Client: What is the target, and where does the binder sit?

Consultant: It is bacterial Cas2, a CRISPR-associated protein that helps acquire new spacers. An 89-residue minibinder lies along its C-terminal strand and against a helix near its N terminus. All the structures here are computed, and each change in binding reflects how a structure prediction model scores that variant's interface, with nothing measured.

Client: Here is the target: MHVVISYDIVNDRRRIKLAKVLLDYGKRVQKSVFECSIDEKNFDKLKKKVEKIIDYESDSVRYYFLCKKCKENIVVSGEGIVIEDEEIIIW

And here is the starting binder: GEILEMGARLRRDGTLTLFAQVDDSPDGEHSVTFDKNGNIIKEERPFSADPEIRRQFLSRLRRHINESDEPSDAMRRALRLALRTLEAQ

Co-folded model of the target and the binder:
Amino acid sequence: MHVVISYDIVNDRRRIKLAKVLLDYGKRVQKSVFECSIDEKNFDKLKKKVEKIIDYESDSVRYYFLCKKCKENIVVSGEGIVIEDEEIIIW
Amino acid sequence: GEILEMGARLRRDGTLTLFAQVDDSPDGEHSVTFDKNGNIIKEERPFSADPEIRRQFLSRLRRHINESDEPSDAMRRALRLALRTLEAQ
């Protein structure tokens, strides 16, 4: 399945942890947007990890499931789509 | 309190954010951001305000820098610079 994940996280720690999780499953396409090509089992694991990180009261995450044709028809304006190379470690 | 987790994010422009979660308390989160030269540019709940947590944080940071293979060379250099700045406080 193809999933676009958009998030609005207000806290630095939670946002950094969320990004590290999402990097294991997909690629960053905007500052707070990831695209993942994963099966249902891995999506369930991803969703559980996301839910353990976010603050239910102040954060939000949206999951947009795309069909194959919908994914192929994504239109991008601008050359700055690939945003930040970053390295994240947690210990 | 006790530090449960630490983390670092290094961006391509050299900006480094360090954080620590102390216990499960929402008030136990510390964060500091450094520019590419190791100058502090942002803080949330400064480590300097809690000497015991600062001590734990610096000890674990130093240990990770010296003993872990996880950081890239760029990350390790950024962490060393940040450690120097924090130790000078």
């Amino acid at each position: 399945m193809h999933v676009v994940i958009s998030y609005d996280i207000v806290n630095d720690r939670r946002r950094i942890k969320l990004a590290k999780v999402l990097l294991d499953y997909g690629k960053r396409v905007q500052k707070s947007v990831f695209e993942c090509s994963i099966d249902e089992k891995n999506f369930d694991k991803l969703k559980k990890k996301v839910e353990k990180i976010i603050d239910y009261e102040s954060d939000s995450v949206r999951y947009y499931f795309l069909c194959k044709k919908c994914k192929e028809n994504i239109v991008v304006s601008g050359e700055g789509i690939v945003i930040e190379d970053e390295e994240i470690i947690i210990w | 309190g006790e530090i449960l987790e630490m983390g670092a994010r290094l961006r391509r422009d050299g900006t480094l954010t360090l954080f620590a979660q102390v216990d499960d308390s929402p008030d136990g989160e510390h964060s500091v951001t450094f520019d590419k030269n190791g100058n502090i540019i942002k803080e949330e709940r400064p480590f300097s305000a809690d000497p015991e947590i600062r001590r734990q944080f610096l000890s674990r940071l130093r240990r990770h820098i010296n003993e872990s293979d996880e950081p890239s060379d760029a990350m390790r250099r950024a962490l060393r610079l940040a450690l120097r700045t924090l130790e000078a406080q």

Each mutation is in the binder, and each mutant is compared with the parent, the best design so far. What about alanine 8 to methionine with glutamate 70 to tryptophan?

Consultant: Ala8, in the binder's first strand, pairs its backbone with target Ile89 and touches target Trp91. Glu70, in a loop, rests on that same isoleucine. The mutant is inferior by the score. No reliable pose emerges, so crowding by either larger side chain is only a guess.

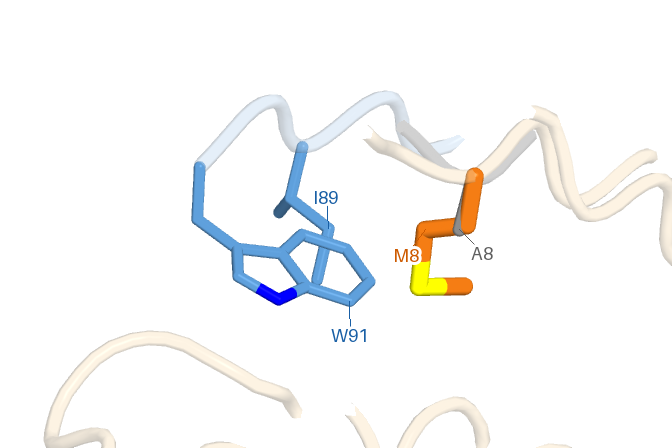
Alanine 8 to methionine, overlaid on the parent's pose near target Ile89 and Trp91, with the old side chain gray, the new one orange and target residues blue. These views use one predicted model apiece and draw its polar contacts as dashes; the text follows the consensus of the predictions, so the two can differ.

Client: And arginine 60 to glutamate?

Consultant: Arg60, in the first helix, hydrogen-bonds to the backbone of target Trp91. The score is essentially unchanged, so the parent stays. Glutamate only grazes the tryptophan, suggesting that the bond is dispensable.

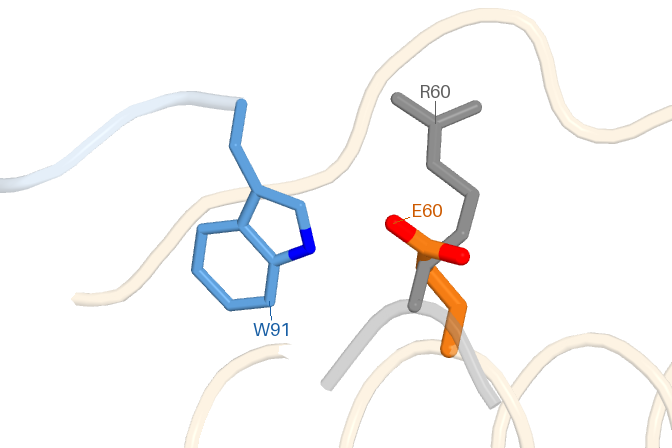
Arginine 60 to glutamate, beside target Trp91.

Client: What does histidine 64 to threonine do?

Consultant: His64, a turn along that helix, lies against target Trp91. This is expected neither to help nor to hurt. Threonine keeps the contact and adds a hydrogen bond, while binder Arg12 loses its salt bridge to target Asp85.

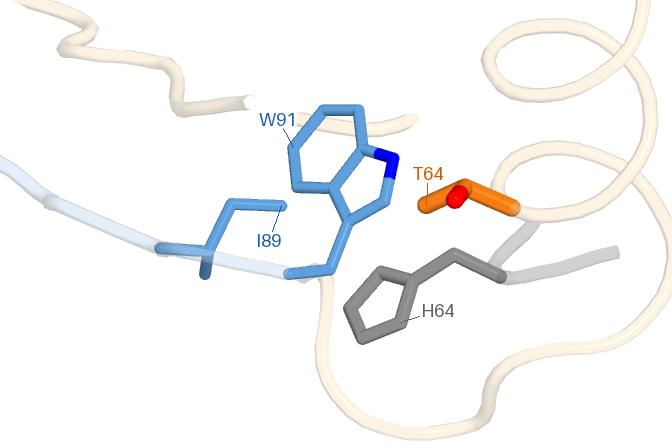
Histidine 64 to threonine, with target Ile89 and Trp91.

Client: Take alanine 8 to isoleucine, arginine 11 to leucine and leucine 79 to isoleucine.

Consultant: Ala8 pairs with the target strand, Arg11 forms salt bridges with target Glu84 and Glu86, and Leu79, in the second helix, brushes target Ile89. The mutant scores level with the parent and is set aside. Ile8 keeps alanine's contacts, Leu11 gives up the bridges and Ile79 has no lasting contact. Those bridges seem not to be essential.

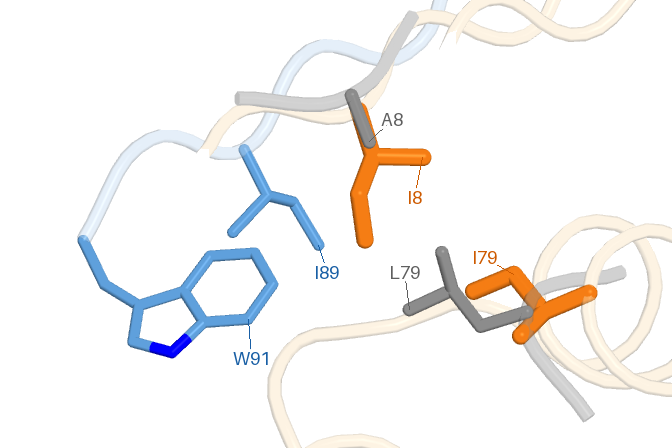
Alanine 8 to isoleucine and leucine 79 to isoleucine, near target Ile89 and Trp91.

Client: How about leucine 4 to isoleucine, arginine 11 to phenylalanine and histidine 64 to phenylalanine?

Consultant: Leu4 makes no steady contact, Arg11 has its salt bridges, and His64 touches target Trp91. This mutant is superior by the score and becomes the parent. Ile4 stays off the interface, Phe11 lies on target Ile83 and Glu86, and Phe64 covers target Ile89 as well as Trp91. The rings plausibly bury more nonpolar surface, though no single mutation can take the credit.

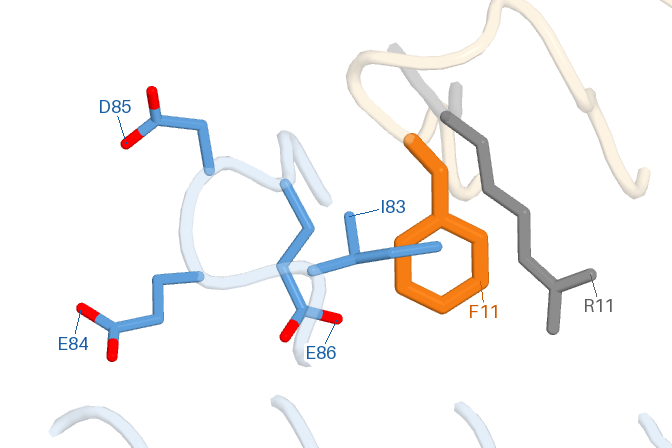
Arginine 11 to phenylalanine, with target Ile83, Glu84, Asp85 and Glu86.

Client: What about glycine 7 to leucine with methionine 75 to arginine?

Consultant: Gly7 skims target Ile89, Ile90 and Trp91, and Met75, in the second helix, presses on target Glu87 and Ile89. The pair is expected to hurt badly. The model finds no dependable pose. Leucine may disturb the strand pairing, or arginine may put a charge against the nonpolar isoleucine.

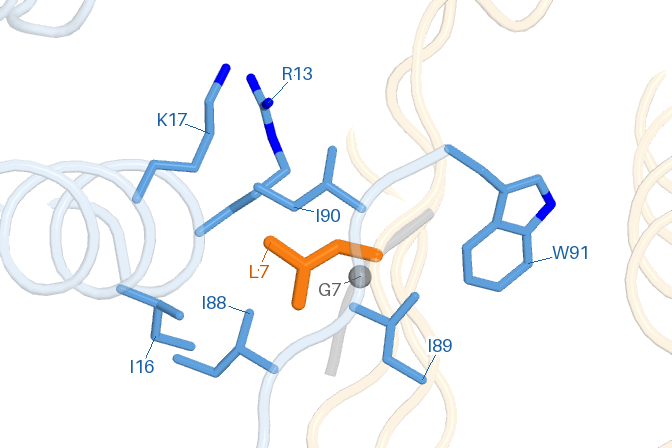
Glycine 7 to leucine, near target Ile16 and the strand from Ile88 to Trp91.

Client: And glutamate 5 to tryptophan with proline 71 to isoleucine?

Consultant: In this parent, Glu5 forms salt bridges with target Arg13 and Lys17 and touches target Ile90. Loop residue Pro71 sits on target Ile89. By the score, the mutant is inferior. Ile71 keeps proline's contact, but Trp5 only leans on target Arg13, and binder Arg9 and Thr17 leave target Ile16. Losing the acid beside a basic helix is a likely cause.

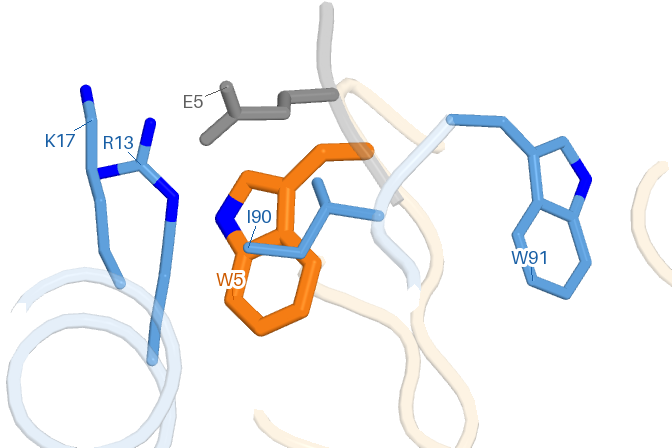
Glutamate 5 to tryptophan, with target Arg13, Lys17, Ile90 and Trp91.

Client: Consider glycine 7 to tryptophan, alanine 8 to valine and glutamate 44 to histidine.

Consultant: Gly7 and Ala8 run along the target strand, while Glu44, in the fourth strand, is near the like charge of target Asp12. Together these are expected to hurt. Trp7 reaches target Arg13, Ile16 and Ile90, Val8 keeps the pairing, and His44 makes no stable contact. Binder Phe11 comes off target Glu86, so the added bulk may shift the strand.

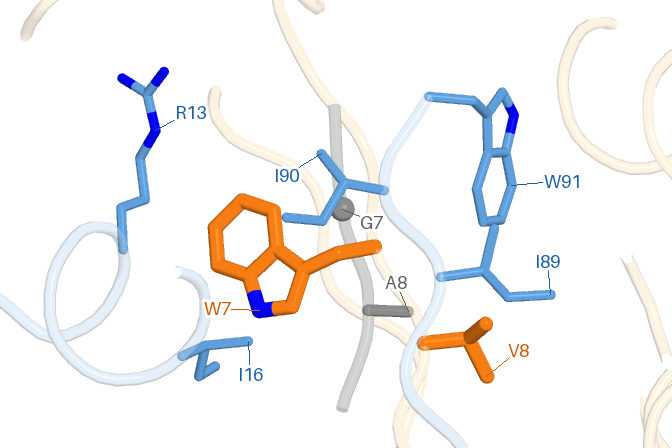
Glycine 7 to tryptophan and alanine 8 to valine, with target Arg13, Ile16 and Ile89 to Trp91.

Client: What of arginine 9 to leucine, glutamine 21 to glutamate and serine 48 to leucine?

Consultant: Arg9 touches target Ile16 and Ile88, close to the positive charges of target Arg15 and Arg28. Gln21 hydrogen-bonds to target Arg13, and Ser48 has no regular partner. The score hardly moves, and the parent is kept. Leu9 retains both isoleucines and Glu21 forms a salt bridge with target Arg13, but binder Lys42 loses its bridge to target Asp12. Gains and losses may cancel.

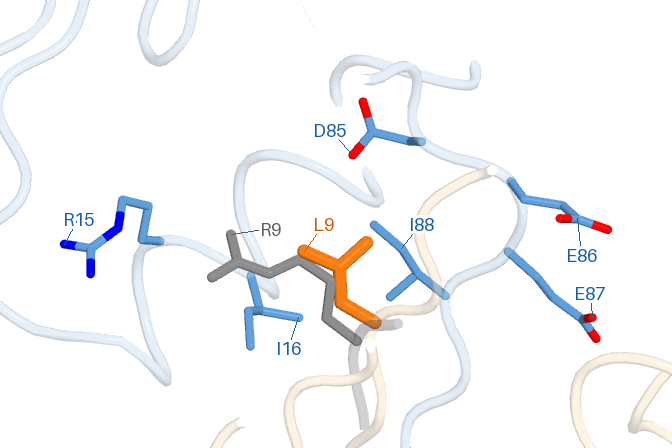
Arginine 9 to leucine, with target Arg15, Ile16 and Asp85 to Ile88.

Client: And arginine 9 to glutamine alone?

Consultant: That again replaces the arginine lying on two target isoleucines and near two target arginines. The mutant is far superior by the score and is the new parent. Gln9 keeps the packing and hydrogen-bonds to target Glu86. It probably both relieves repulsion and supplies a polar partner, which leucine cannot do.

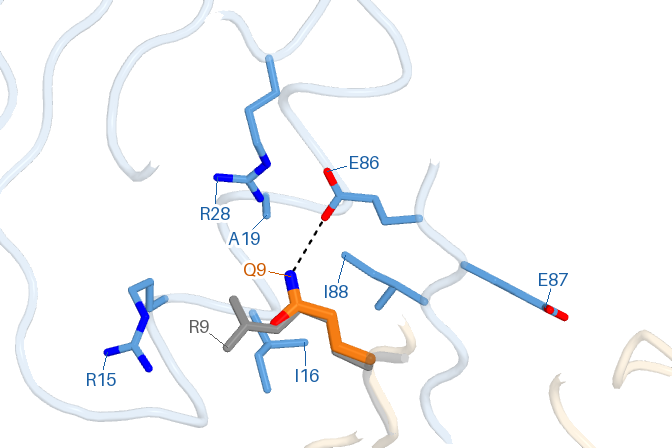
Arginine 9 to glutamine, with target Arg15, Ile16, Arg28, Glu86 and Ile88.

Client: What happens with methionine 6 to glutamine and phenylalanine 11 to arginine?

Consultant: Met6 pairs its backbone with target Trp91 and packs against it. Phe11 now rests on target Arg28, Glu84 and Glu86. The combination is expected to hurt. Gln6 keeps methionine's contacts, whereas Arg11 scarcely reaches target Glu86 and does not recover its salt bridges. That points toward the lost ring, without clearing Gln6.

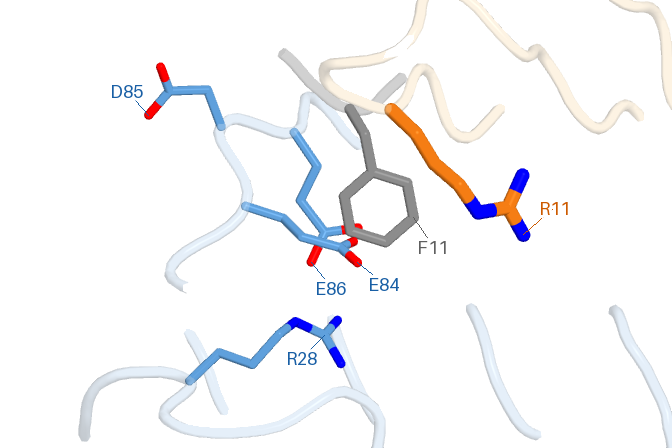
Phenylalanine 11 to arginine, with target Arg28, Glu84, Asp85 and Glu86.

Client: How about phenylalanine 19 to tyrosine with glutamate 29 to alanine?

Consultant: Phe19, in the second strand, lies on target Arg13 and Ile16. Glu29, in the third, hydrogen-bonds to target Asn11 and touches target Arg13. The pair is expected to help and is carried forward in the parent. Tyr19 and Ala29 keep the packing, binder Gln21 regains a hydrogen bond to target Arg13, and binder Glu44 gains one to the backbone of target Asp12. The sheet may settle more snugly on the helix, through either mutation.

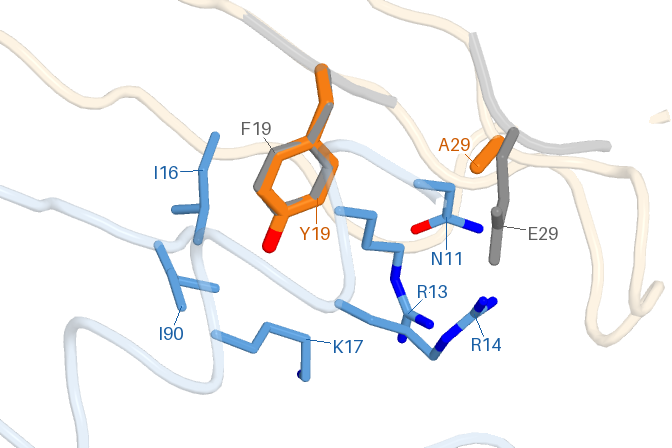
Phenylalanine 19 to tyrosine and glutamate 29 to alanine, with target Asn11, Arg13 and Ile16.

Client: And glutamine 9 to methionine with phenylalanine 11 to asparagine?

Consultant: Both touch target Glu86, Gln9 by a hydrogen bond and Phe11 by packing. The score rates this mutant far inferior. Met9 still contacts target Ile16 and Ile88 but lacks the bond, and Asn11 hardly meets target Arg28 or Glu86. Loosening both holds on that glutamate probably contributes.

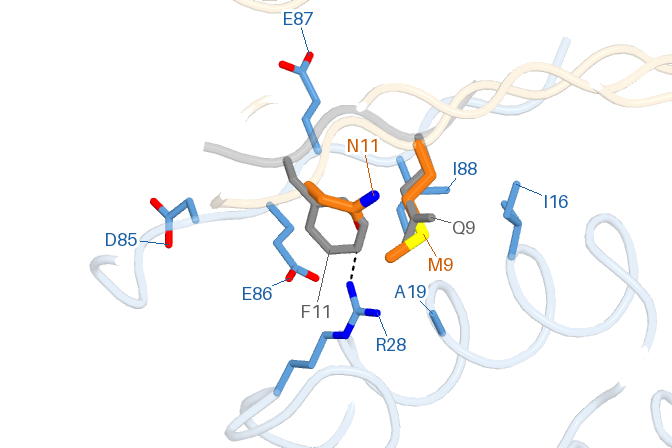
Glutamine 9 to methionine and phenylalanine 11 to asparagine, with target Ile16, Arg28, Glu86 and Ile88.

Client: What about aspartate 69 to serine?

Consultant: Asp69 is in a loop, with no steady target contact. The score shows no real difference, so the mutation is not kept. Serine also stays clear of the target, which likely explains it.

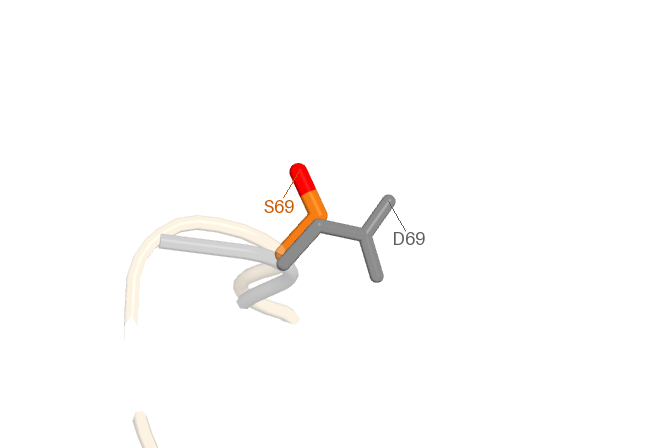
Aspartate 69 to serine, with no target residue near enough to draw.

Client: And leucine 79 to methionine?

Consultant: Leu79 has no persistent target contact in this parent. The mutant ties with it by the score and is left behind. Met79 reaches target Trp91 while binder Ala8 loses touch with it, perhaps an even trade.

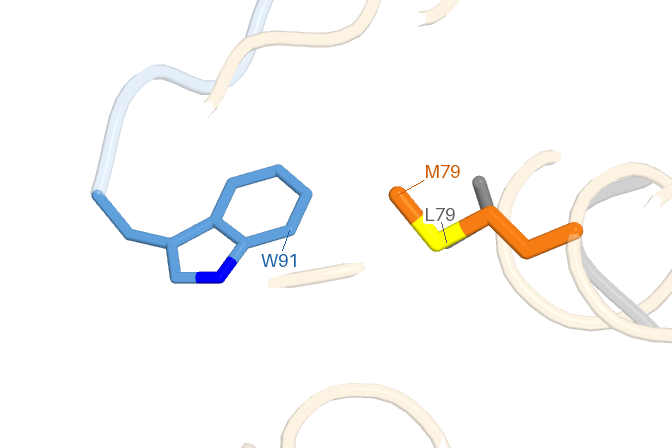
Leucine 79 to methionine, beside target Trp91.

Client: Take glycine 7 to aspartate with lysine 42 to valine.

Consultant: Gly7 skims the target strand. Lys42, in the fourth strand, forms a salt bridge with target Asp12, though it is also near target Arg15. A large loss is expected. Asp7 meets target Ile16 and Ile90, Val42 loses the bridge, and binder Thr17 leaves the target helix. A charge between nonpolar side chains is probably costly, and the missing bridge may add to that.

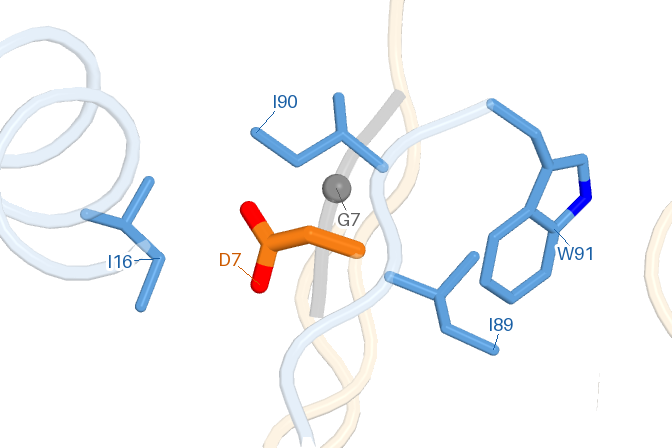
Glycine 7 to aspartate, with target Ile16, Ile89, Ile90 and Trp91.

Client: What about glutamate 5 to threonine, leucine 10 to tyrosine and glutamate 44 to lysine?

Consultant: Glu5 bridges target Arg13 and Lys17, Leu10 pairs its backbone with target Glu87, and Glu44 bonds to the backbone of target Asp12. The mutant is much inferior by the score. Tyr10 keeps the pairing and Lys44 gains a salt bridge to target Asp12, but Thr5 offers only a hydrogen bond to target Arg13. The new bridge apparently cannot offset what is lost, which includes binder Thr17's contact with the helix.

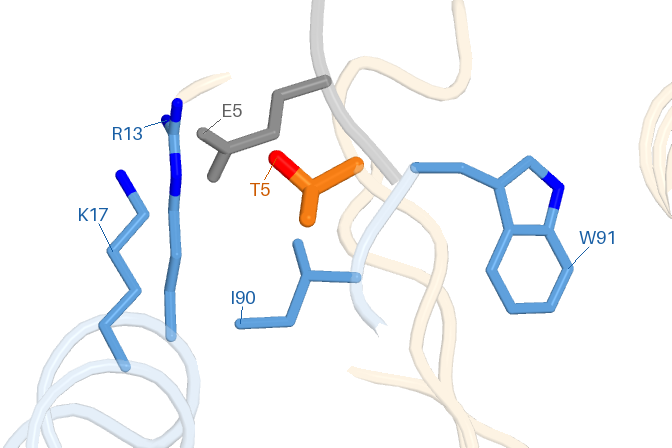
Glutamate 5 to threonine, with target Arg13, Lys17, Ile90 and Trp91.

Client: And glycine 7 to alanine, phenylalanine 11 to isoleucine and glutamate 44 to tyrosine?

Consultant: Gly7 grazes the target strand, Phe11 covers target Arg28, Glu84 and Glu86, and Glu44 holds target Asp12. These are expected to hurt considerably. Ala7 touches target Ile90, Ile11 packs only on target Ile83, and Tyr44 has no lasting contact. Binder Gln9 and Thr17 both leave target Ile16, suggesting a shifted sheet that any of the three could cause.

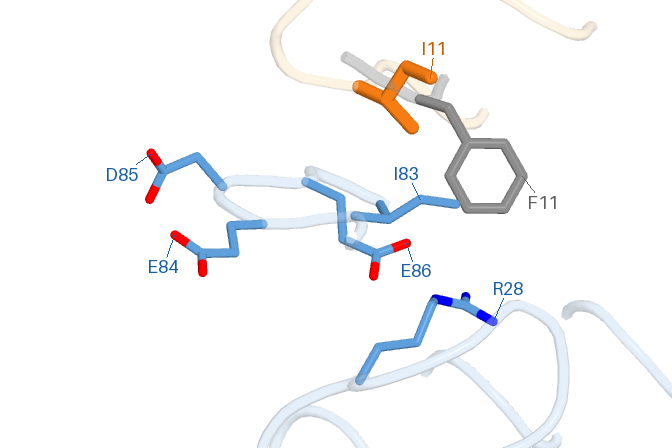
Phenylalanine 11 to isoleucine, with target Arg28 and Ile83 to Glu86.

Client: How about glutamate 5 to lysine with alanine 29 to valine?

Consultant: Glu5 has its salt bridges to target Arg13 and Lys17, and Ala29 touches that arginine. By the score, this is far inferior. Lys5 keeps only target Ile90, Val29 falls out of contact, and binder Glu44 loses its bond to target Asp12. A positive charge probably suits the basic helix poorly, though valine may share the blame.

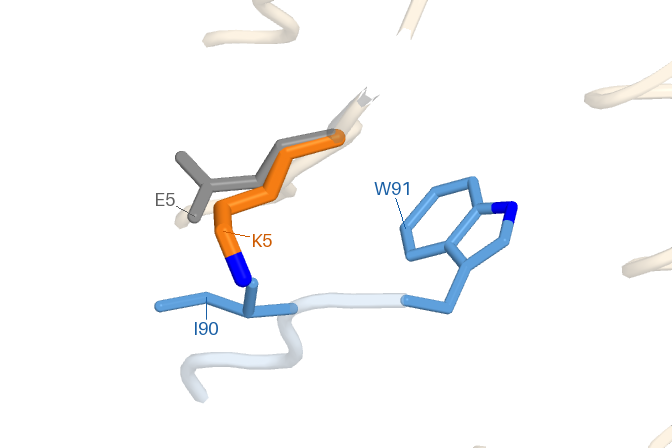
Glutamate 5 to lysine, with the parent overlaid on the new pose near target Ile90 and Trp91.

Client: Which design is best overall?

Consultant: The one carrying Ile4, Gln9, Phe11, Tyr19, Ala29 and Phe64. It is far superior to the start by the score, and its predicted interface is confident.

Its sequence is: GEIIEMGAQLFRDGTLTLYAQVDDSPDGAHSVTFDKNGNIIKEERPFSADPEIRRQFLSRLRRFINESDEPSDAMRRALRLALRTLEAQ

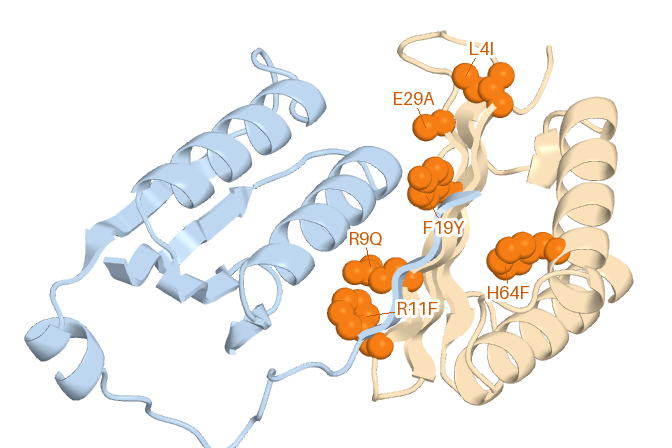
The final complex, with the target pale blue, the binder pale orange and side chains that differ from the start as orange spheres.

Client: So what does this target want from a binder?

Consultant: The predictions favor extending its C-terminal strand, with the backbones of binder residues 6, 8, 10 and 12 pairing with target Trp91, Ile89, Glu87 and Asp85. Binder Met6, Leu61, Phe64, Pro71 and Met75 give nonpolar cover to target Ile89 and Trp91. The clearest preference is glutamine at binder position 9, neutral yet able to pack and hydrogen-bond. An aromatic ring appears best at 11.

Against the target helix, they favor an acid at binder position 5 for target Arg13 and Lys17, an aromatic at 19 and a small residue at 29, with binder Lys42 and Glu44 holding target Asp12.

They argue against a positive charge at binder positions 5, 9 or 75 and against any side chain at Gly7. Apart from position 9, these lessons rest on combined mutations and are less certain. An extra contact or salt bridge is often no predicted gain, especially when the binder's sheet loses its hold on target Ile16.